# Side-chain changes in a minibinder for a grass glycolipid transfer protein domain

Our target was a glycolipid transfer protein domain-containing protein from Poaceae.

Target sequence: MVERERDEREPIALTGGGGQLQQGGASGPGTEEDDDRDGEERDRDAGDEVEEEKDRGGVEEWSEIRLAIAELSPAQLTKHRGCGCSCGRVGGGDGKPVASSPPTLPFLALSHLLLRVLDKIGPTMAVLRLDVQRNIERLQELYLLDPAKYSTLTEIVEKEVTEGTARKVDSCARAVLWLARSMDFAIALLQRLEEDSDLAQLVEAAYEVSLKPWHGWISSAACKIALKLIPEKKIFTSMFLGMGQDCSTLKDEIEKLASLLGPLLDDIHSMMAKFRLDRLKST

Starting minibinder: MNRGLALIESIYNRAIREGDQEAILDIFEIAYDALSEGAAGDPELAEERENIKRRIEGYKEHPEQANELFDAIIRLMRRLIARRAQ

The two are predicted to dock like this:
Amino acid sequence: MVERERDEREPIALTGGGGQLQQGGASGPGTEEDDDRDGEERDRDAGDEVEEEKDRGGVEEWSEIRLAIAELSPAQLTKHRGCGCSCGRVGGGDGKPVASSPPTLPFLALSHLLLRVLDKIGPTMAVLRLDVQRNIERLQELYLLDPAKYSTLTEIVEKEVTEGTARKVDSCARAVLWLARSMDFAIALLQRLEEDSDLAQLVEAAYEVSLKPWHGWISSAACKIALKLIPEKKIFTSMFLGMGQDCSTLKDEIEKLASLLGPLLDDIHSMMAKFRLDRLKST
Amino acid sequence: MNRGLALIESIYNRAIREGDQEAILDIFEIAYDALSEGAAGDPELAEERENIKRRIEGYKEHPEQANELFDAIIRLMRRLIARRAQ
């Protein structure tokens, strides 16, 4: 049941960011030159989304953490919330300033980064990866039908609430919820990597505060099995060290990511709670 | 049909194909802990859970019994699912 989707990938714009996380080797996707046409190419295929093929197409050596930070930059989030011009002058004619509607395209980009981490851990994660991939596909399919209308997650969820389909097992609302919960888990785990405990203990602690409340006992066992079989802590940590980075840089990047992603996830959970969709459980 | 069970079976089958004895034992131990928590209020299954525990403890001496032990674990999980659905 794997997928047949292949190349639908969207060249989600990881452009722009300009992440200056550390002076070493931080060649963000396309900063220096920004004329995307030339794309700047770095290495090969660290991320496949933007396949300009040439230089930019994935030769970026940035870790998924650094790429997520770039996606959460204020310029990137403002660009995709549709309010555009308005940080200082709200009101682009829509009548109501909506300062914190969670934007769809950055959320999809972050979800693709989560998928890439699962790919790096290896085939042991294939079933979890399939679930994440299916959630991404459902959201992306709806978004592509009308990107202007579905520019925020609120519009997507509101559509399904109006149609009476938001609680269905394959709804986009459930996809939003479970992807957000998966990001809650990822942040909780990353923030614990500096502790002296082994990775299995850190995974268990992160799972307990993020996913376990929503899982039944078999799903909890399955997740513990899958997550405990990921590589040893030092190997797992090394997957996030980009070119020229070391452990102190990684800690700073994790703190930065948490400071940017946490508020976005809070906004998503608050929006889901307003529709009474925030407590759906696994089955 | 149960997604959690399907995930456990998929990971187990991969560990068997790779001959990864440490992963197989981890799967047994994690699944047993979940069974113990899921059956905490069900004394009728206590003897079967204890039998599974002993077989896990002896697994390294009898690795050829991996599939039989896995099947026993999964069967007990299915019984607990069926009881809780009522």
């Amino acid at each position: 049941m794997v997928e047949r989707e292949r190349d639908e990938r969207e060249p989600i714009a990881l452009t722009g960011g300009g992440g200056q996380l550390q002076q070493g080797g931080a060649s963000g996707p396309g900063t220096e030159e920004d004329d995307d046409r030339d794309g700047e190419e770095r290495d090969r295929d660290a991320g496949d989304e933007v396949e300009e093929e040439k230089d930019r197409g994935g030769v970026e050596e940035w870790s998924e953490i650094r790429l997520a930070i770039a996606e959460l930059s204020p310029a990137q989030l403002t660009k995709h919330r549709g309010c555009g011009c308005s940080c200082g002058r709200v009101g682009g004619g829509d009548g109501k300033p909506v300062a914190s509607s969670p934007p769809t395209l950055p959320f999809l980009a972050l979800s693709h980064l989560l998928l890439r981490v699962l790919d790096k851990i290896g085939p042991t994660m294939a079933v979890l990866r399939l679930d994440v991939q299916r959630n991404i596909e459902r959201l992306q399919e709806l978004y592509l039908l009308d990107p202007a209308k579905y520019s925020t997650l609120t519009e997507i969820v509101e559509k399904e609430v109006t149609e009476g389909t938001a609680r269905k097992v394959d709804s986009c609302a459930r996809a939003v919820l479970w992807l957000a919960r998966s990001m809650d888990f990822a942040i909780a785990l990353l923030q614990r990597l500096e502790e002296d405990s082994d990775l299995a203990q850190l995974v268990e602690a992160a799972y307990e505060v993020s996913l376990k409340p929503w899982h039944g006992w078999i799903s909890s066992a399955a997740c513990k099995i899958a997550l405990k079989l990921i590589p040893e802590k030092k190997i797992f940590t090394s997957m996030f060290l980009g070119m020229g980075q070391d452990c102190s840089t990684l800690k700073d990047e994790i703190e930065k990511l948490a400071s940017l992603l946490g508020p976005l996830l809070d906004d998503i959970h608050s929006m889901m709670a307003k529709f009474r969709l925030d407590r759906l459980k696994s089955t | 049909m149960n997604r959690g069970l399907a995930l456990i079976e998929s990971i187990y089958n991969r560990a068997i194909r790779e001959g990864d004895q440490e992963a197989i034992l981890d799967i047994f131990e994690i699944a047993y802990d979940a069974l113990s928590e899921g059956a905490a209020g069900d004394p009728e299954l206590a003897e079967e859970r204890e039998n599974i525990k002993r077989r896990i403890e002896g697994y390294k001496e009898h690795p050829e019994q991996a599939n039989e032990l896995f099947d026993a674990i999964i069967r007990l999980m299915r019984r607990l699912i069926a009881r809780r659905a009522q």

Every structure here was predicted, and every statement about binding was inferred from those models, with nothing measured.

## I16K

The first variant put lysine in place of Ile16, on the binder's helix 1, which had no consistent contact with the target. Predicted affinity stayed about level. The pose shifted, but the lysine found no lasting partner either, which probably explains the indifference. The starting design remained the current lead.

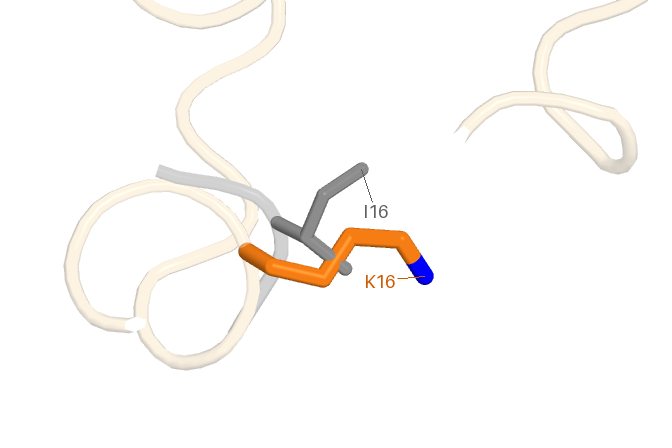
I16K, with the old side chain in gray and the new one in orange; target residues, blue in close-ups, were too distant to draw here. Dashes in these pictures mark polar contacts in a single prediction; a bond that most other predictions lack is treated as absent in the text.

## A23F

On helix 2, the binder's Ala23, which only grazed target Leu229, became phenylalanine. This change was predicted to strengthen binding. In an adjusted pose, the ring lay against both Ile225 and Leu229 of the target, presumably covering hydrophobic surface that a methyl group could not reach. This variant became the current lead.

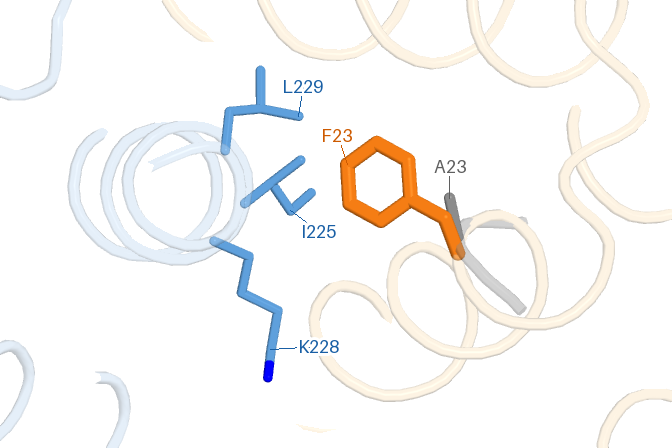
A23F beside target Ile225, Lys228 and Leu229, with the old binder laid onto the new pose.

## G38A

Further along helix 2, alanine replaced Gly38, which had made only glancing contact with target Trp217. The change was computed to be favorable. The binder shifted, and the new methyl group rested on the tryptophan. That contact may explain the gain, although alanine also suits a helix better than glycine does. The current lead now carried A23F/G38A.

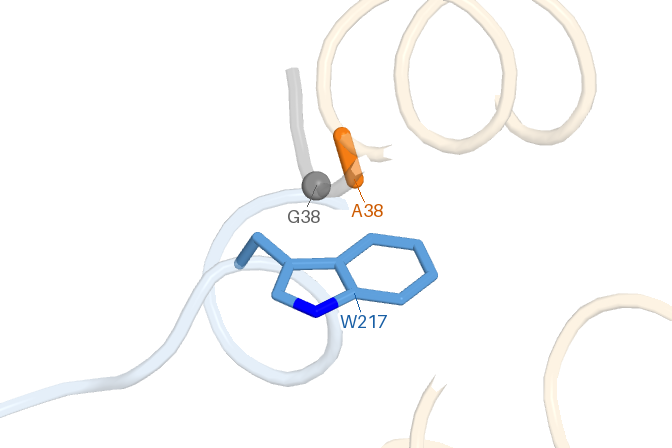
G38A next to target Trp217.

## I30W

The binder's Ile30, in the middle of helix 2, sat against target Lys224, Ile225 and Lys228. With tryptophan there, predicted affinity decreased sharply. The variant could not be placed reliably on the target, so we have no new contacts to examine. Plausibly the indole was too large for a space that isoleucine already filled. Ile30 stayed.

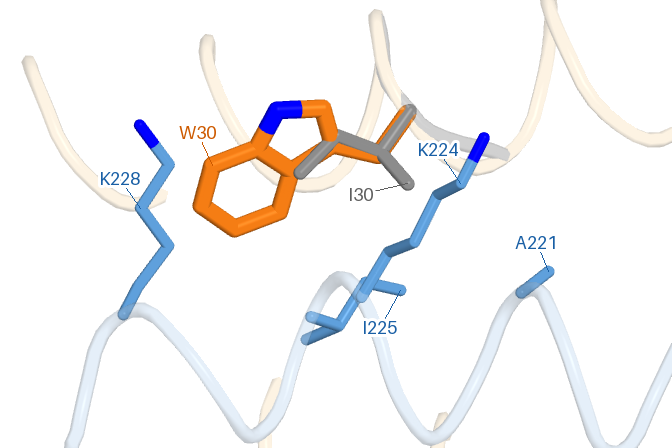
I30W laid onto the earlier design's pose, with target Ala221, Lys224, Ile225 and Lys228.

## L5I

Near the start of helix 1, Leu5 leaned on target Ile218. Exchanging it for its isomer, isoleucine, was expected neither to help nor to hurt. The pose moved but the contact with Ile218 persisted, suggesting that either hydrophobic shape could serve. The current lead kept leucine.

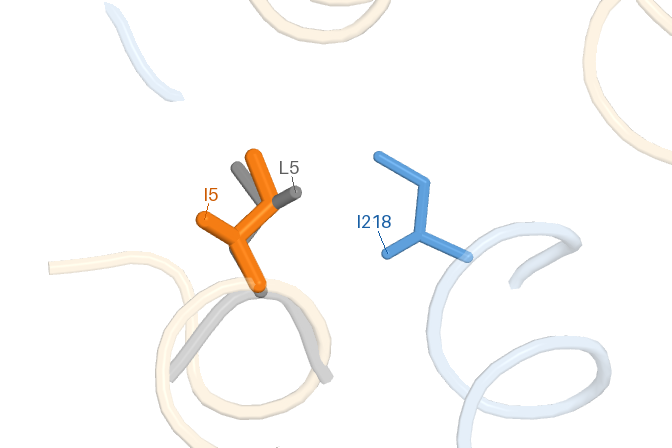
L5I and target Ile218, with the old binder laid onto the new pose.

## I8W

One helical turn along, the binder's Ile8 touched target Ala222 and Ile225. Tryptophan at this position was predicted to impair binding severely.

The new residue contacted target Ala221, Ala222 and Ile225 and formed a hydrogen bond to the backbone of Ile218. However, the binder moved, and its Ile11 lost hold of target Ala226 and Leu229. The bulky ring probably made its own contacts at the expense of the next turn of the helix. The change was dropped.

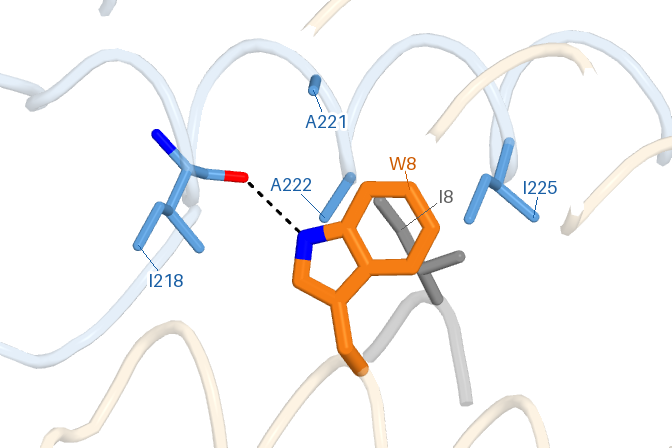
I8W among target Ile218, Ala221, Ala222 and Ile225.

## I27M

Back on helix 2, methionine replaced Ile27, another partner of target Ile225. This change was computed to be unfavorable. Methionine still reached Ile225, but the pose altered and binder Ile11 came away from target Leu229. The stiffer, branched isoleucine may have supported the surrounding packing better, and it was retained.

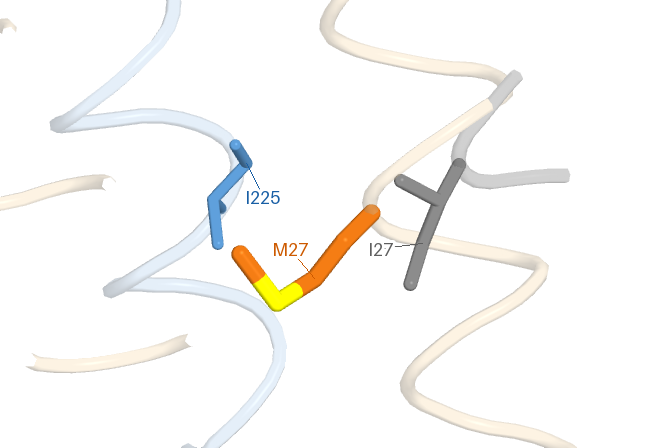
I27M alongside target Ile225.

## N2V

Asn2, in the loop at the binder's N-terminus, just brushed target Ile218. Changing it to valine left predicted affinity essentially unchanged. In a shifted pose, valine skimmed target Thr283 instead. Neither side chain seemed engaged enough to matter, and the current lead stood.

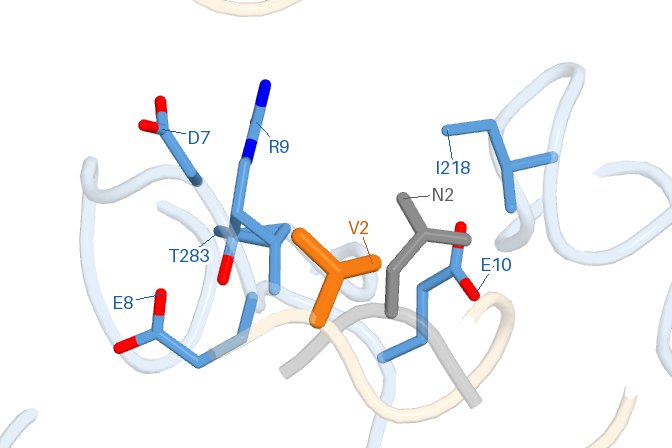
N2V with nearby target residues, including Ile218 and Thr283.

## R3N

Next door, on helix 1, Arg3 formed a salt bridge with target Asp131. Asparagine in its place was computed to be roughly neutral. The binder moved, and the bridge gave way to a marginal contact with Asp131. Apparently the charge pair contributed little overall, as can happen when water competes for both partners. The change was not adopted.

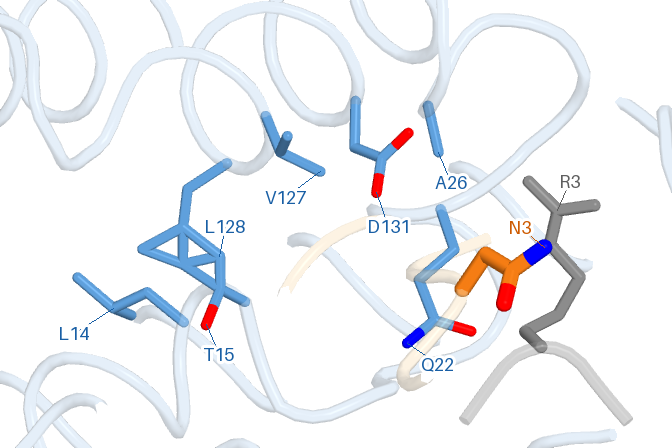
R3N with target residues including Val127, Leu128 and Asp131.

## R3V

The same arginine, still paired with target Asp131 in the current lead, was then changed to valine. Predicted affinity increased.

Valine sat against Asp131, and the binder resettled. Its Ala6 gained contact with target Val127, and its Ser10 formed a hydrogen bond to the backbone of target Thr124. In exchange, binder Asp26 and Ile30 lost their packing against target Lys228, and binder Ala34 left target Trp217. Valine is no natural partner for a carboxylate, so the benefit more likely came from reseating helix 1. The current lead became R3V/A23F/G38A.

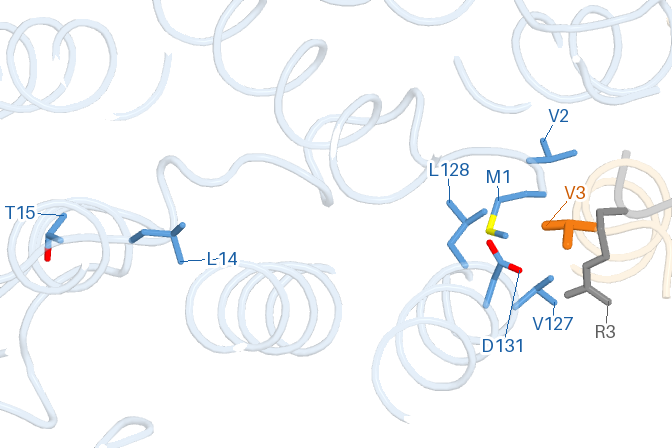
R3V and its target surroundings, including Val127, Leu128 and Asp131.

## I8Q

This variant returned to binder Ile8, lodged against target Ala222 and Ile225, and substituted glutamine. The change was predicted to weaken binding.

Glutamine kept both contacts and added a hydrogen bond to the backbone of target Ile218. As the pose shifted, binder Asp26 and Ile30 regained their packing against target Lys228, while binder Phe23 lost target Ile225. The hydrogen bond probably could not repay the cost of placing an amide on a nonpolar patch and disturbing the fit. Isoleucine stayed.

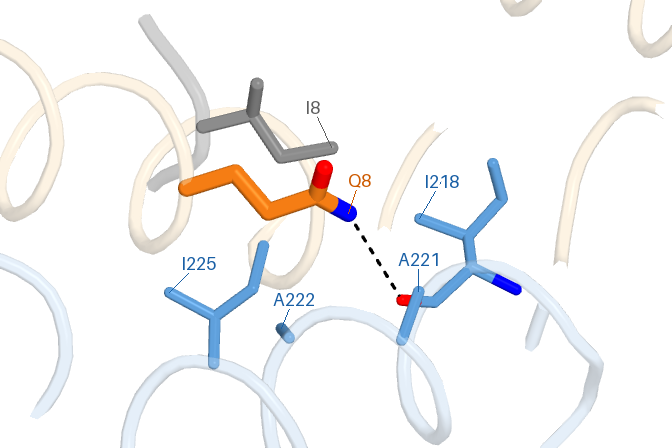
I8Q with target Ile218, Ala221, Ala222 and Ile225.

## R14K

Later in helix 1, Arg14 lay against target Thr124 and hydrogen-bonded to it. Lysine there was expected to make little difference. The binder shifted, and lysine kept the contact without the hydrogen bond, which suggests that the bond was dispensable. The current lead retained arginine.

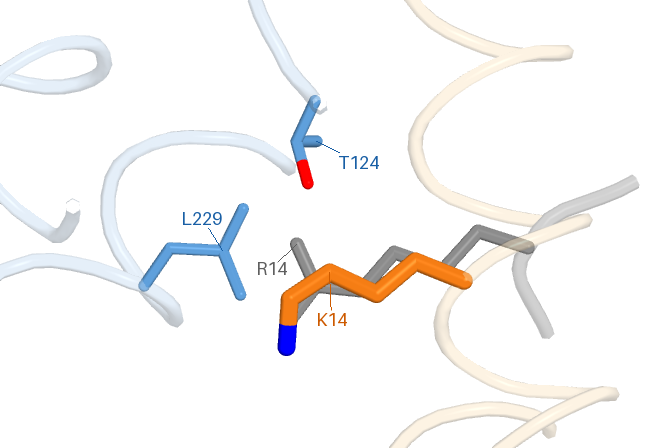
R14K near target Thr124 and Leu229.

## G4M

Gly4, on the binder's helix 1, lightly touched target Ile218 and Ala222. Replacing it with methionine was expected to hurt badly. The new side chain met target Leu21, Ser219 and Ala222, and those contacts alone do not explain the penalty. One possibility is that glycine allowed a close approach that a long side chain crowded. Gly4 was kept.

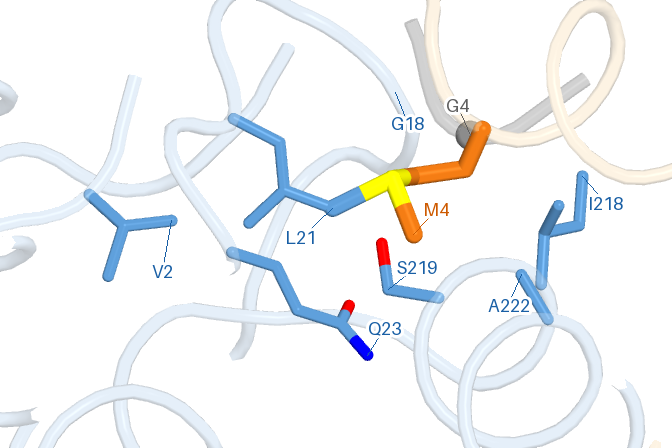
G4M with target residues including Leu21, Ile218, Ser219 and Ala222.

## I8L

Here leucine replaced binder Ile8, the partner of target Ala222 and Ile225. Predicted affinity decreased. Leucine scarcely reached either residue, the pose moved, and binder Ser10 lost its hydrogen bond to the backbone of target Thr124. Because the two isomers share size and hydrophobicity, this position probably depended on isoleucine's particular branching, which tryptophan and glutamine also lack. The variant was set aside.

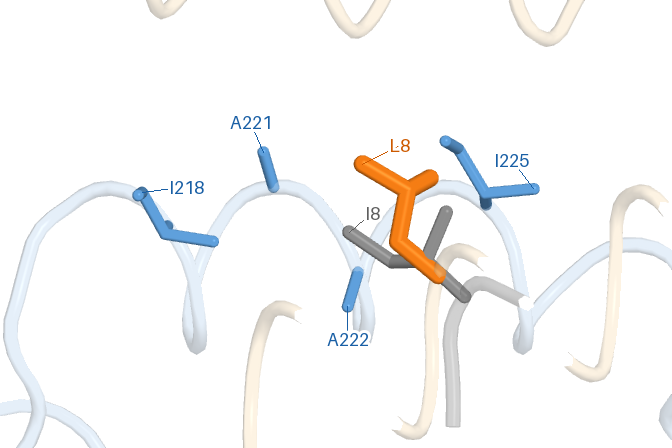
I8L facing target Ile218, Ala221, Ala222 and Ile225.

## D26E

On helix 2, Asp26 formed a salt bridge with target Lys228. Lengthening it to glutamate was predicted to leave binding much as it was. In the shifted pose, glutamate made only faint contact with the lysine, so this bridge, too, appeared to count for little. Aspartate remained.

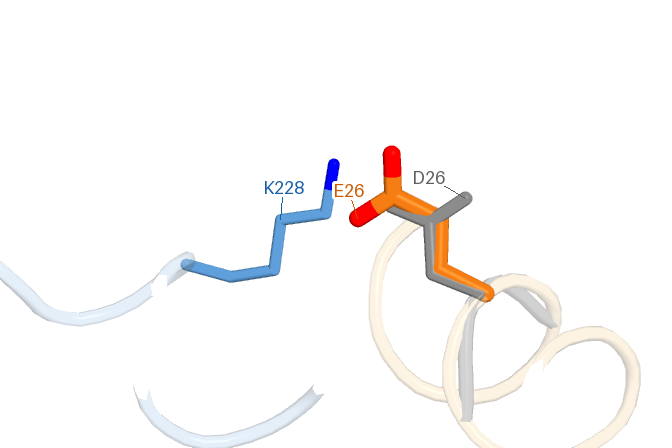
D26E and target Lys228, with the old binder laid onto the new pose.

## R3V/A23F/G38A

The best design overall carried R3V/A23F/G38A. Together, these changes were predicted to improve binding greatly over the start, and the interface was modelled with confidence.

Final sequence: MNVGLALIESIYNRAIREGDQEFILDIFEIAYDALSEAAAGDPELAEERENIKRRIEGYKEHPEQANELFDAIIRLMRRLIARRAQ

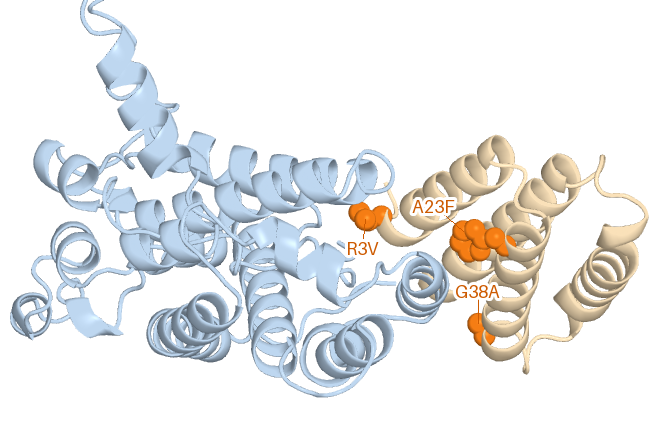
The final complex, with the target in pale blue, the binder in pale orange and the side chains of R3V/A23F/G38A as orange spheres.

So what did this target want from a binder? The predictions favored closely fitted hydrophobic side chains along the target's helical stretch from Trp217 to Leu229. Binder Ile8, Ile11, Phe23, Ile27 and Ile30 surrounded target Ile225. Binder Leu35, Ala38, Met77 and Leu80 covered target Trp217, while binder Leu5 and Ile81 met target Ile218.

At the binder positions tested, the models preferred phenylalanine at 23, alanine at 38, valine at 3, glycine at 4, and isoleucine at 8, 27 and 30. Position 5 accepted leucine or isoleucine, and the changes at 2, 14, 16 and 26 mattered little.

The predictions argued most strongly against bulk at positions 4, 8 and 30, and also against methionine at 27 and a polar or differently branched residue at 8. Overall, they favored preserving the hydrophobic fit over securing an individual salt bridge or hydrogen bond.